# Tuning a nanobody against a bacterial oxidase-like protein

The target is a bacterial pyridoxamine 5'-phosphate oxidase N-terminal domain-containing protein. Its binding site consists mostly of loops, one carrying an accessible phenylalanine and another rich in proline, flanked by a positively charged helix and a hydrophobic strand.

Target sequence: MDLLNHAARAALTAGHLAHLVTLDPDGAPQVSIVWTGLDADEIVTGHLFATKKVRNCERDPRVAISLETGGRNEMGLDNYLVVHGTARIQEGGAPELLQRLAAVYLGPGVPFPPMPDPPPGFVLRTSPTRVLGVGPWGV

Starting nanobody sequence: QLQLVESGGGLVQAGGSMRLSCAASGSIIDDFMGWHRQAPGKQRELVAAIIEESTYYMDSVKGRFTISRDNTKNTVYLQMNSLKVEDTAVYYCARYREVNFRPDYWGQGTQVTVSS

Predicted complex (target, then binder):
């Protein structure tokens, strides 16, 4: 039901760079670096253009998101979080989401995207299906 | 280390055409690439960008400028038609980091001067 505990939600909104994994048409993984946010129980990422990762999610909604989250466990391993999920595509809303995320990733008041009249783009909304990692994620 | 070298600038009369080239020292096939310009006394501004098959243009150049690339030559082009005096600027090629759309490599720039 609610796979993301409080600590996982904090990590996903704390400005860590995340790896988004999507599936190419031949089933090969495609990995890209993204900013993450949360809307309710969905992990959100913003995309100005219909690039390969967006087209991959249109065809096959299975995704994974991983991030190093800071800190180490008592064994000296760096903490990390991995979320498997299914992505759905919302047309539009990318500039607004990216501006919100820029306050975290770049700092308050930094204008983003850095272009006039950016394309409305796409928001990928990922519903978690499995959570794993090292850290206080409850797994 | 990626290096970007612009060429093709110069003097052109208003209404004329010019093609800028940006030669990259390595593969750009998966990169966001773009052209910025900076007129005297003004801030540098994004003119056009390209990623895969998608393009972006600022409003004042739509329909007149075309960005393209040849991945086999690691080269990005800006075709500029119907040039206006206000297009006078130094034009810079840039590579963008996908995640934040901020250039991490710039060329040296090439001057474009449009005379009336």
């Amino acid at each position: 039901m609610d796979l993301l505990n409080h600590a996982a939600r904090a990590a996903l909104t704390a400005g860590h760079l995340a790896h988004l994994v999507t599936l190419d048409p031949d089933g090969a993984p495609q990995v890209s670096i993204v900013w993450t946010g949360l809307d309710a129980d969905e992990i959100v990422t913003g995309h100005l253009f219909a690039t390969k990762k967006v087209r991959n999610c249109e065809r096959d909604p299975r995704v994974a998101i991983s991030l190093e989250t800071g800190g180490r466990n008592e064994m000296g391993l760096d903490n990390y979080l991995v979320v498997h999920g299914t992505a759905r595509i919302q047309e539009g809303g990318a500039p607004e989401l990216l501006q919100r995320l820029a306050a975290v990733y770049l700092g308050p008041g930094v204008p983003f995207p850095p272009m006039p009249d950016p394309p409305p783009g796409f928001v990928l909304r990922t519903s978690p299906t499995r959570v794993l990692g090292v850290g206080p994620w409850g797994v | 280390q990626l290096q970007l070298v612009e060429s093709g600038g110069g003097l052109v009369q208003a209404g004329g055409s010019m093609r800028l080239s940006c030669a990259a020292s390595g593969s750009i096939i998966d990169d966001f690439m773009g052209w910025h310009r900076q007129a005297p006394g003004k801030q540098r501004e994004l003119v056009a960008a390209i990623i895969e098959e998608s393009t972006y243009y600022m409003d004042s150049v739509k329909g007149r400028f075309t960005i393209s690339r040849d991945n086999t030559k690691n080269t990005v082009y800006l075709q500029m038609n119907s040039l206006k005096v206000e297009d006078t600027a130094v034009y810079y090629c840039a590579r963008y980091r996908e995640v934040n759309f901020r250039p991490d490599y710039w060329g040296q720039g090439t001057q474009v001067t449009v005379s009336s």

Both chains are numbered sequentially, with no antibody numbering scheme. All structures and outcomes here are computational predictions, not measurements.

In the starting nanobody, Phe32 of the first binding loop (CDR1), Ile51, Ser54 and Tyr56 of CDR2, and Phe101 of CDR3 surround target Phe49. Binder Glu52 and Glu98 form salt bridges with target Arg55 and Lys53, respectively. This design is the first baseline. Each trial mutates the baseline, and only a variant that comes out ahead replaces it.

## Trial 1: I51T/S54R/N100M

I51T/S54R/N100M is predicted to be very harmful. In the baseline, binder Ile51 and Ser54 touch target Phe49, while Asn100 lies against target Trp35 and Phe112. The variant cannot be placed reliably on the target, so its contacts are unknown and no single mutation can be blamed.

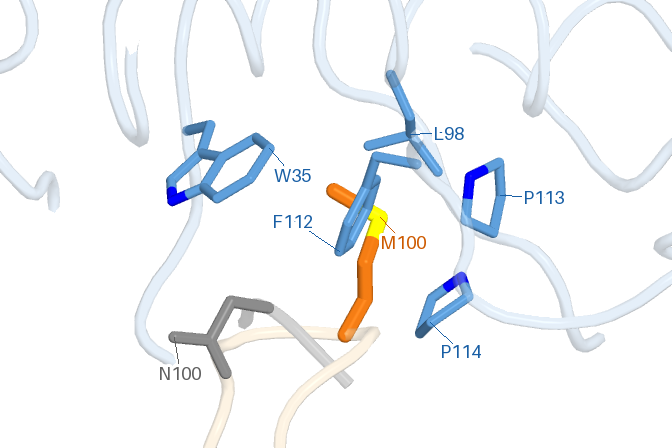
N100M is overlaid on the baseline pose near target Trp35 and Phe112, with the old side chain gray, the new one orange and target residues blue. Only one of the repeated predictions is pictured each time, with dashes for its possible hydrogen bonds; the text goes by what most predictions agree on, which may be fewer bonds.

## Trial 2: Y56F

Y56F comes out behind in the prediction. Binder Tyr56 rests against target Phe49 and Met115 and hydrogen-bonds to the backbone of target Pro116. Phenylalanine keeps the packing and adds target Pro119, but lacks the hydroxyl and loses the bond. That polar link appears to be worth more than the added packing.

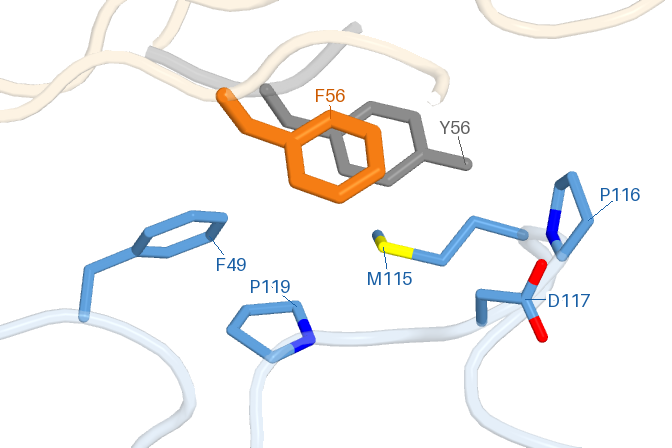
Y56F is shown with target Phe49, Met115, Pro116 and Pro119.

## Trial 3: S54W/V99M

S54W/V99M gives a large predicted loss. Binder Ser54 sits beside target Phe49, and Val99 fits against target Ile33, Val34 and Trp35. Both replacements are larger and might crowd these surfaces, but the variant has no dependable pose in which to check this.

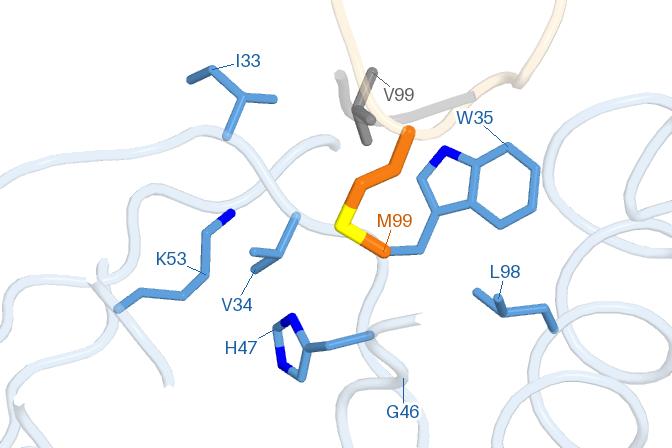
V99M is overlaid on the baseline pose beside target Ile33, Val34 and Trp35.

## Trial 4: S54N/F101M

With S54N/F101M, the modelled interaction gets stronger. Binder Asn54 still touches target Phe49 and adds a hydrogen bond to the backbone of target Ala50. At binder position 101, flexible methionine keeps target Phe49 but trades Phe112 and Pro114 for Met115. Binder Glu53 also gains a salt bridge with target Arg55. Either mutation could be responsible, and both enter the baseline.

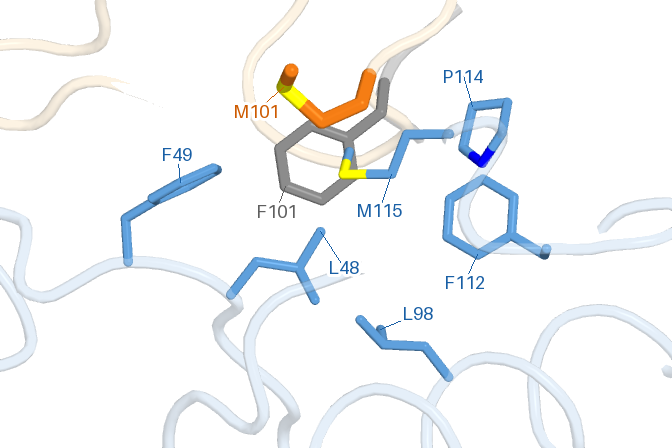
F101M is shown among target Phe49, Phe112, Pro114 and Met115.

## Trial 5: Y56H/E98K/V99L

Y56H/E98K/V99L is expected to hurt considerably. Binder His56 keeps tyrosine's packing but loses the bond to target Pro116, and binder Met58 and Asp59 let go of target Pro116 and Asp117. Neither Glu98 nor Val99 of the binder has a steady contact in this baseline. Lys98 finds none either, whereas Leu99 reaches target Leu17, Ile33, Val34 and Trp35. The looser hold on the proline-rich loop may outweigh that new packing.

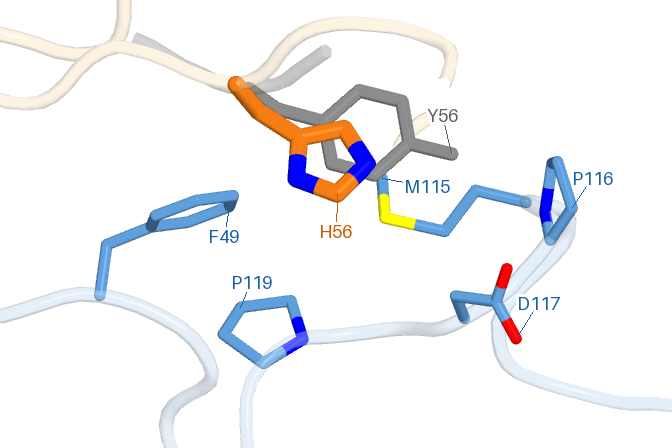
Y56H is shown beside target Phe49, Met115 and Pro116.

## Trial 6: E52Q/Y56I

E52Q/Y56I falls far behind in the prediction. Binder Gln52 preserves the contact with target Thr51 and the backbone bond to target Lys52 but, being neutral, loses the salt bridge to target Arg55. Binder Ile56 retains only target Phe49, and Met58 and Asp59 again release the target's proline-rich loop. Both the helix and the loop lose partners, so the two effects cannot be separated.

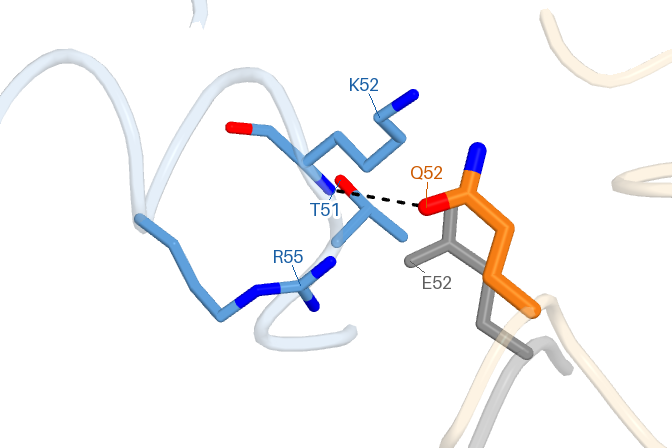
E52Q is shown with target Thr51, Lys52 and Arg55.

## Trial 7: N54F/E98T

N54F/E98T makes the modelled interaction much weaker. Binder Phe54 covers target Phe49, Ala50 and Thr51 without asparagine's hydrogen bond, and position 98 still has no steady partner. Binder Ile51 and Met101 gain packing, but Tyr56 leaves target Phe49, Met58 leaves target Pro116, and Glu53 loses its salt bridge. The rigid ring may displace its neighbours, although removing the charge at 98 could also matter.

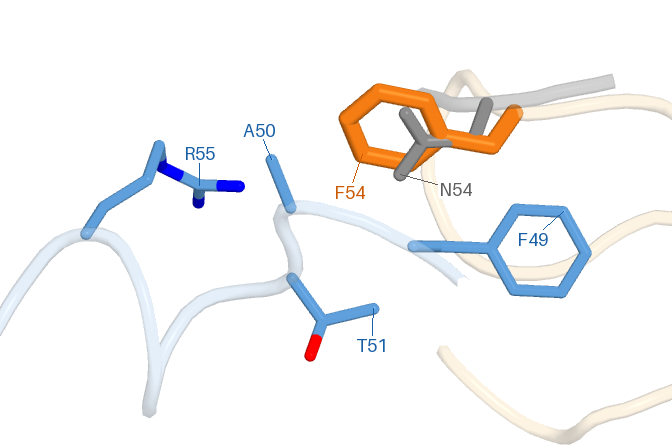
N54F is shown beside target Phe49, Ala50 and Thr51.

## Trial 8: N54I/E98R

N54I/E98R brings a large predicted loss, with no trustworthy pose. Isoleucine's side chain cannot reproduce the bond from binder Asn54 to target Ala50. Arginine reverses the charge at a position that paired with target Lys53 in the starting design. Repulsion is plausible, but this trial cannot distinguish the two causes.

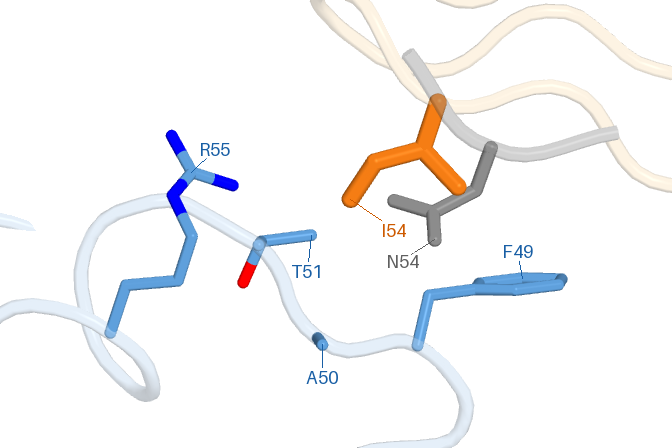
N54I is shown with target Phe49, Ala50, Thr51 and Arg55.

## Trial 9: E52R/N54D/N100D

E52R/N54D/N100D is predicted to be strongly harmful. Binder Arg52 puts a positive charge beside target Arg55, probably turning attraction into repulsion. Binder Asp54 loses the bond to target Ala50, and residue 100 shifts from target Phe112 to Trp35. The binder's Glu53 salt bridge and loop contacts made by Met58 and Asp59 also disappear, although Met101 gains target Phe112.

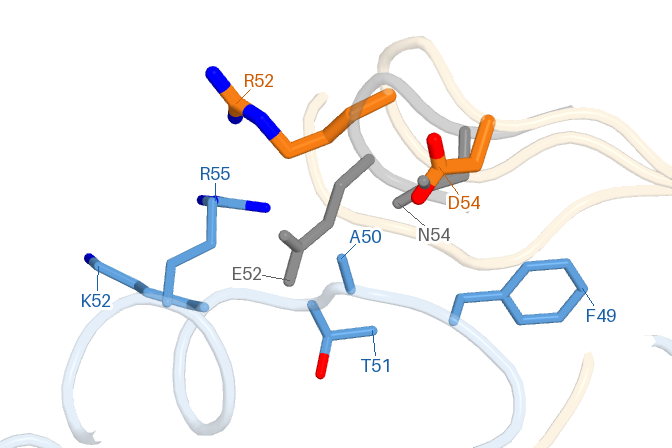
E52R and N54D are shown near target Phe49, Ala50, Lys52 and Arg55.

## Trial 10: E53W/E98T

E53W/E98T is expected to hurt. Binder Trp53 lies along target Thr51, Lys52 and Arg55 and bonds to the backbone of target Ala50, while Thr98 makes no lasting contact. However, target Arg55 loses its salt bridges to both Glu53 and Glu52 of the binder. Extra surface seems a poor substitute for charge pairing here, though E98T may share the cost.

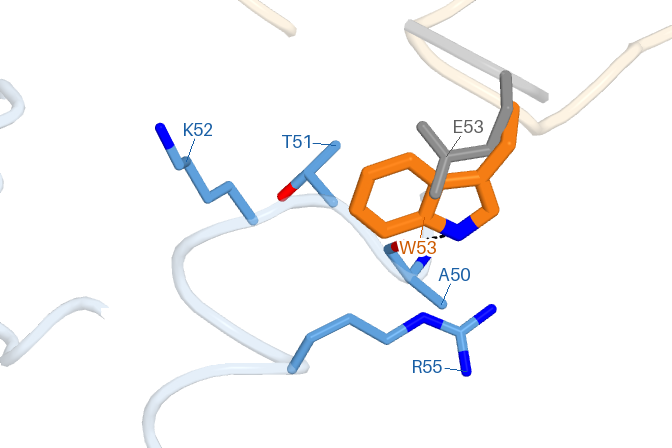
E53W is shown with target Ala50, Thr51, Lys52 and Arg55.

## Trial 11: Y96I

Y96I is predicted to be helpful and joins the baseline. Neither tyrosine nor isoleucine at this CDR3 position touches the target steadily, so direct contacts do not explain the result. Binder Met101 gains packing against target Leu48, which suggests an indirect effect on the shape of CDR3.

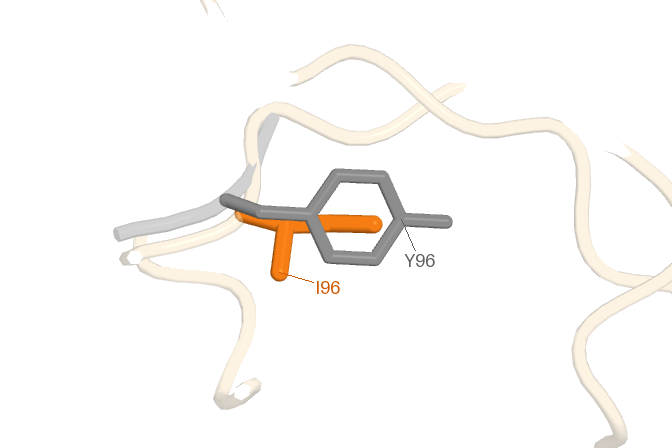
Y96I is shown with no target residue close enough to be drawn.

## Trial 12: N54M

N54M is predicted to be harmless but offers no gain, so the baseline keeps Asn54. Methionine stays against target Phe49 and replaces the hydrogen bond to target Ala50 with packing on the same residue. Nonpolar contact can apparently stand in for the polar bond at this position.

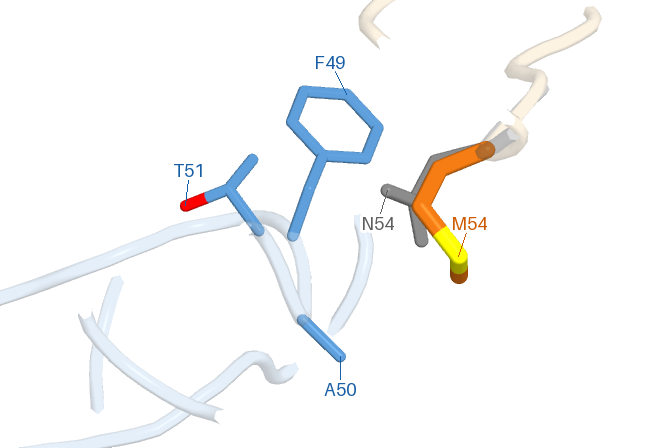
N54M is shown beside target Phe49, Ala50 and Thr51.

## Trial 13: E52Y

With E52Y, the modelled interaction gets far weaker. Tyrosine still touches target Thr51 and Lys52, but loses both the Lys52 backbone bond and the salt bridge to target Arg55. Binder Met58 and Asp59 also detach from the proline-rich loop. Because this mutation stands alone, it is the clearest evidence that glutamate suits this position, probably through both charge and fit.

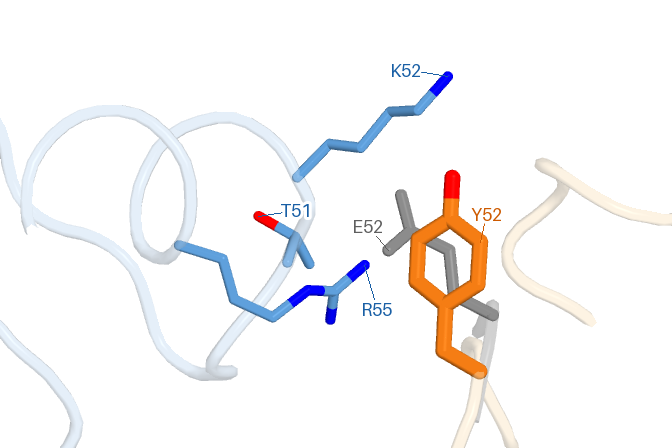
E52Y is shown with target Thr51, Lys52 and Arg55.

## Trial 14: F32L/N54I/Y56W

F32L/N54I/Y56W comes out ahead in the prediction and becomes the baseline. Binder Leu32 keeps the contact with target Phe49, and Ile54 exchanges a hydrogen bond for packing across target Phe49, Ala50 and Thr51. Binder Trp56 extends its packing to target Pro116 and Pro119 and moves its backbone bond to target Asp117, while Met101 leaves target Met115. No mutation is isolated, but the tolerance of Ile54 here casts suspicion on E98R in trial 8.

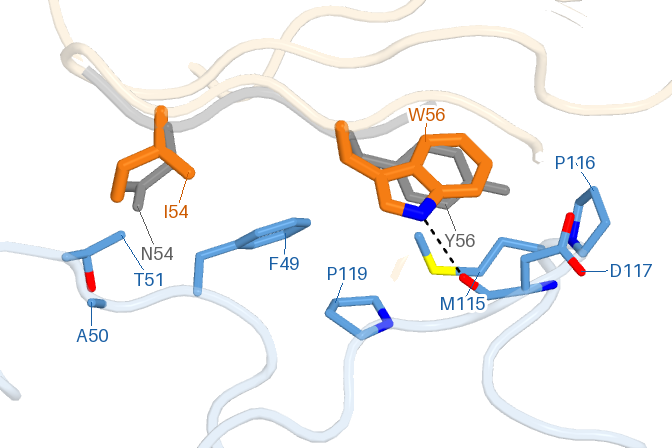
Y56W and N54I are shown with target Phe49, Thr51, Met115 and Asp117.

## Trial 15: M58Y/M101G

M58Y/M101G produces a large predicted loss. Binder Tyr58 touches target Pro116 as methionine does. Met101, however, fills space against target Leu48, Phe112 and Pro114, and glycine only grazes the last two. Binder Trp56 and Asp59 also lose their bonds to target Asp117. An emptied hydrophobic patch is a likely cause, though Tyr58 may disturb its neighbours too.

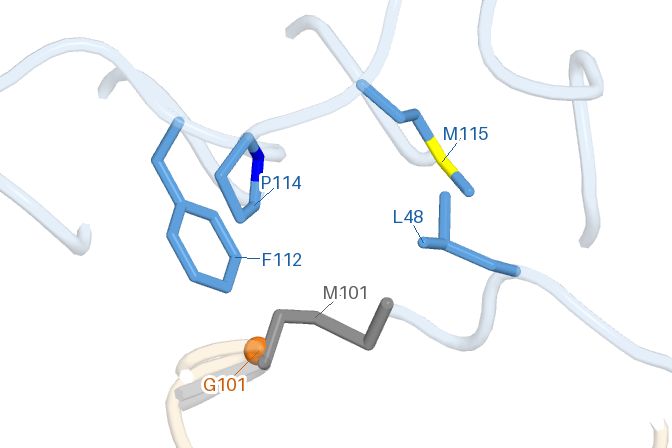
M101G is shown among target Leu48, Phe112, Pro114 and Met115.

## Trial 16: W56Y

W56Y leaves the modelled interaction about the same, and the baseline keeps Trp56. Tyrosine touches target Met115 and Pro119 and bonds to the backbone of target Pro116 instead of Asp117. It gives up target Phe49, which binder Met101 picks up. The predicted gain in trial 14 therefore probably owes more to F32L, N54I or both than to tryptophan.

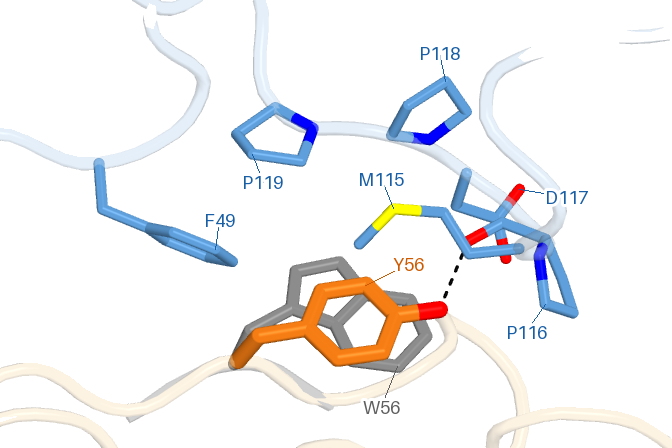
W56Y is shown with target Phe49, Met115, Pro116, Asp117 and Pro119.

## The final design and what the target wants

The best design is the variant from trial 14. It differs from the start by F32L/S54I/Y56W/Y96I/F101M and comes out far ahead of it in the prediction, with a confidently modelled interface.

Final sequence: QLQLVESGGGLVQAGGSMRLSCAASGSIIDDLMGWHRQAPGKQRELVAAIIEEITWYMDSVKGRFTISRDNTKNTVYLQMNSLKVEDTAVYYCARIREVNMRPDYWGQGTQVTVSS

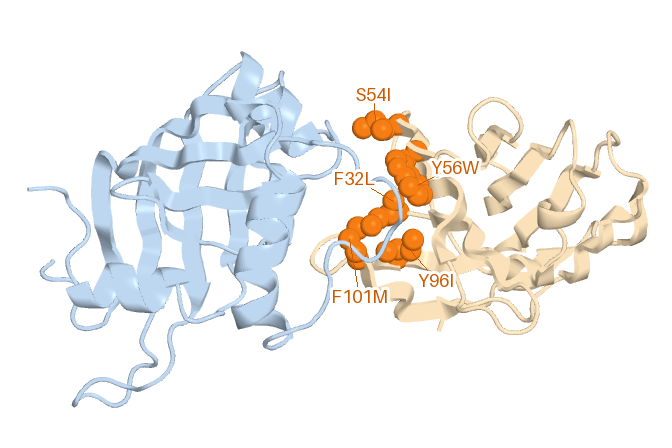
The whole final complex is shown with the target pale blue, the binder pale orange and side chains that differ from the start as orange spheres.

The predictions favor a hydrophobic collar around target Phe49, supplied here by binder Leu32, Ile51, Ile54 and Trp56. Position 54 accommodates asparagine, methionine or isoleucine, whereas aromatic and charged residues appear there only in losing combinations. Position 56 does best with an aromatic side chain that also hydrogen-bonds to the backbone of the proline-rich loop, as tyrosine and tryptophan do. Binder Met58 and Asp59 help hold that loop, and their contacts often vanish in variants predicted to be weaker.

Facing the positive helix, the predictions favor binder Glu52 paired with target Arg55. Binder Glu98, which meets target Lys53 in the final complex, also seems worth keeping: every variant replacing it falls behind, although none changes it alone. Elsewhere in CDR3, the preference is for isoleucine at 96, with Val99 on the hydrophobic strand and a substantial nonpolar side chain, such as methionine, at 101. The changes to avoid are removing or reversing the negative charges facing the helix, giving up the hydrogen bond at 56 and, probably, stripping the side chain from 101.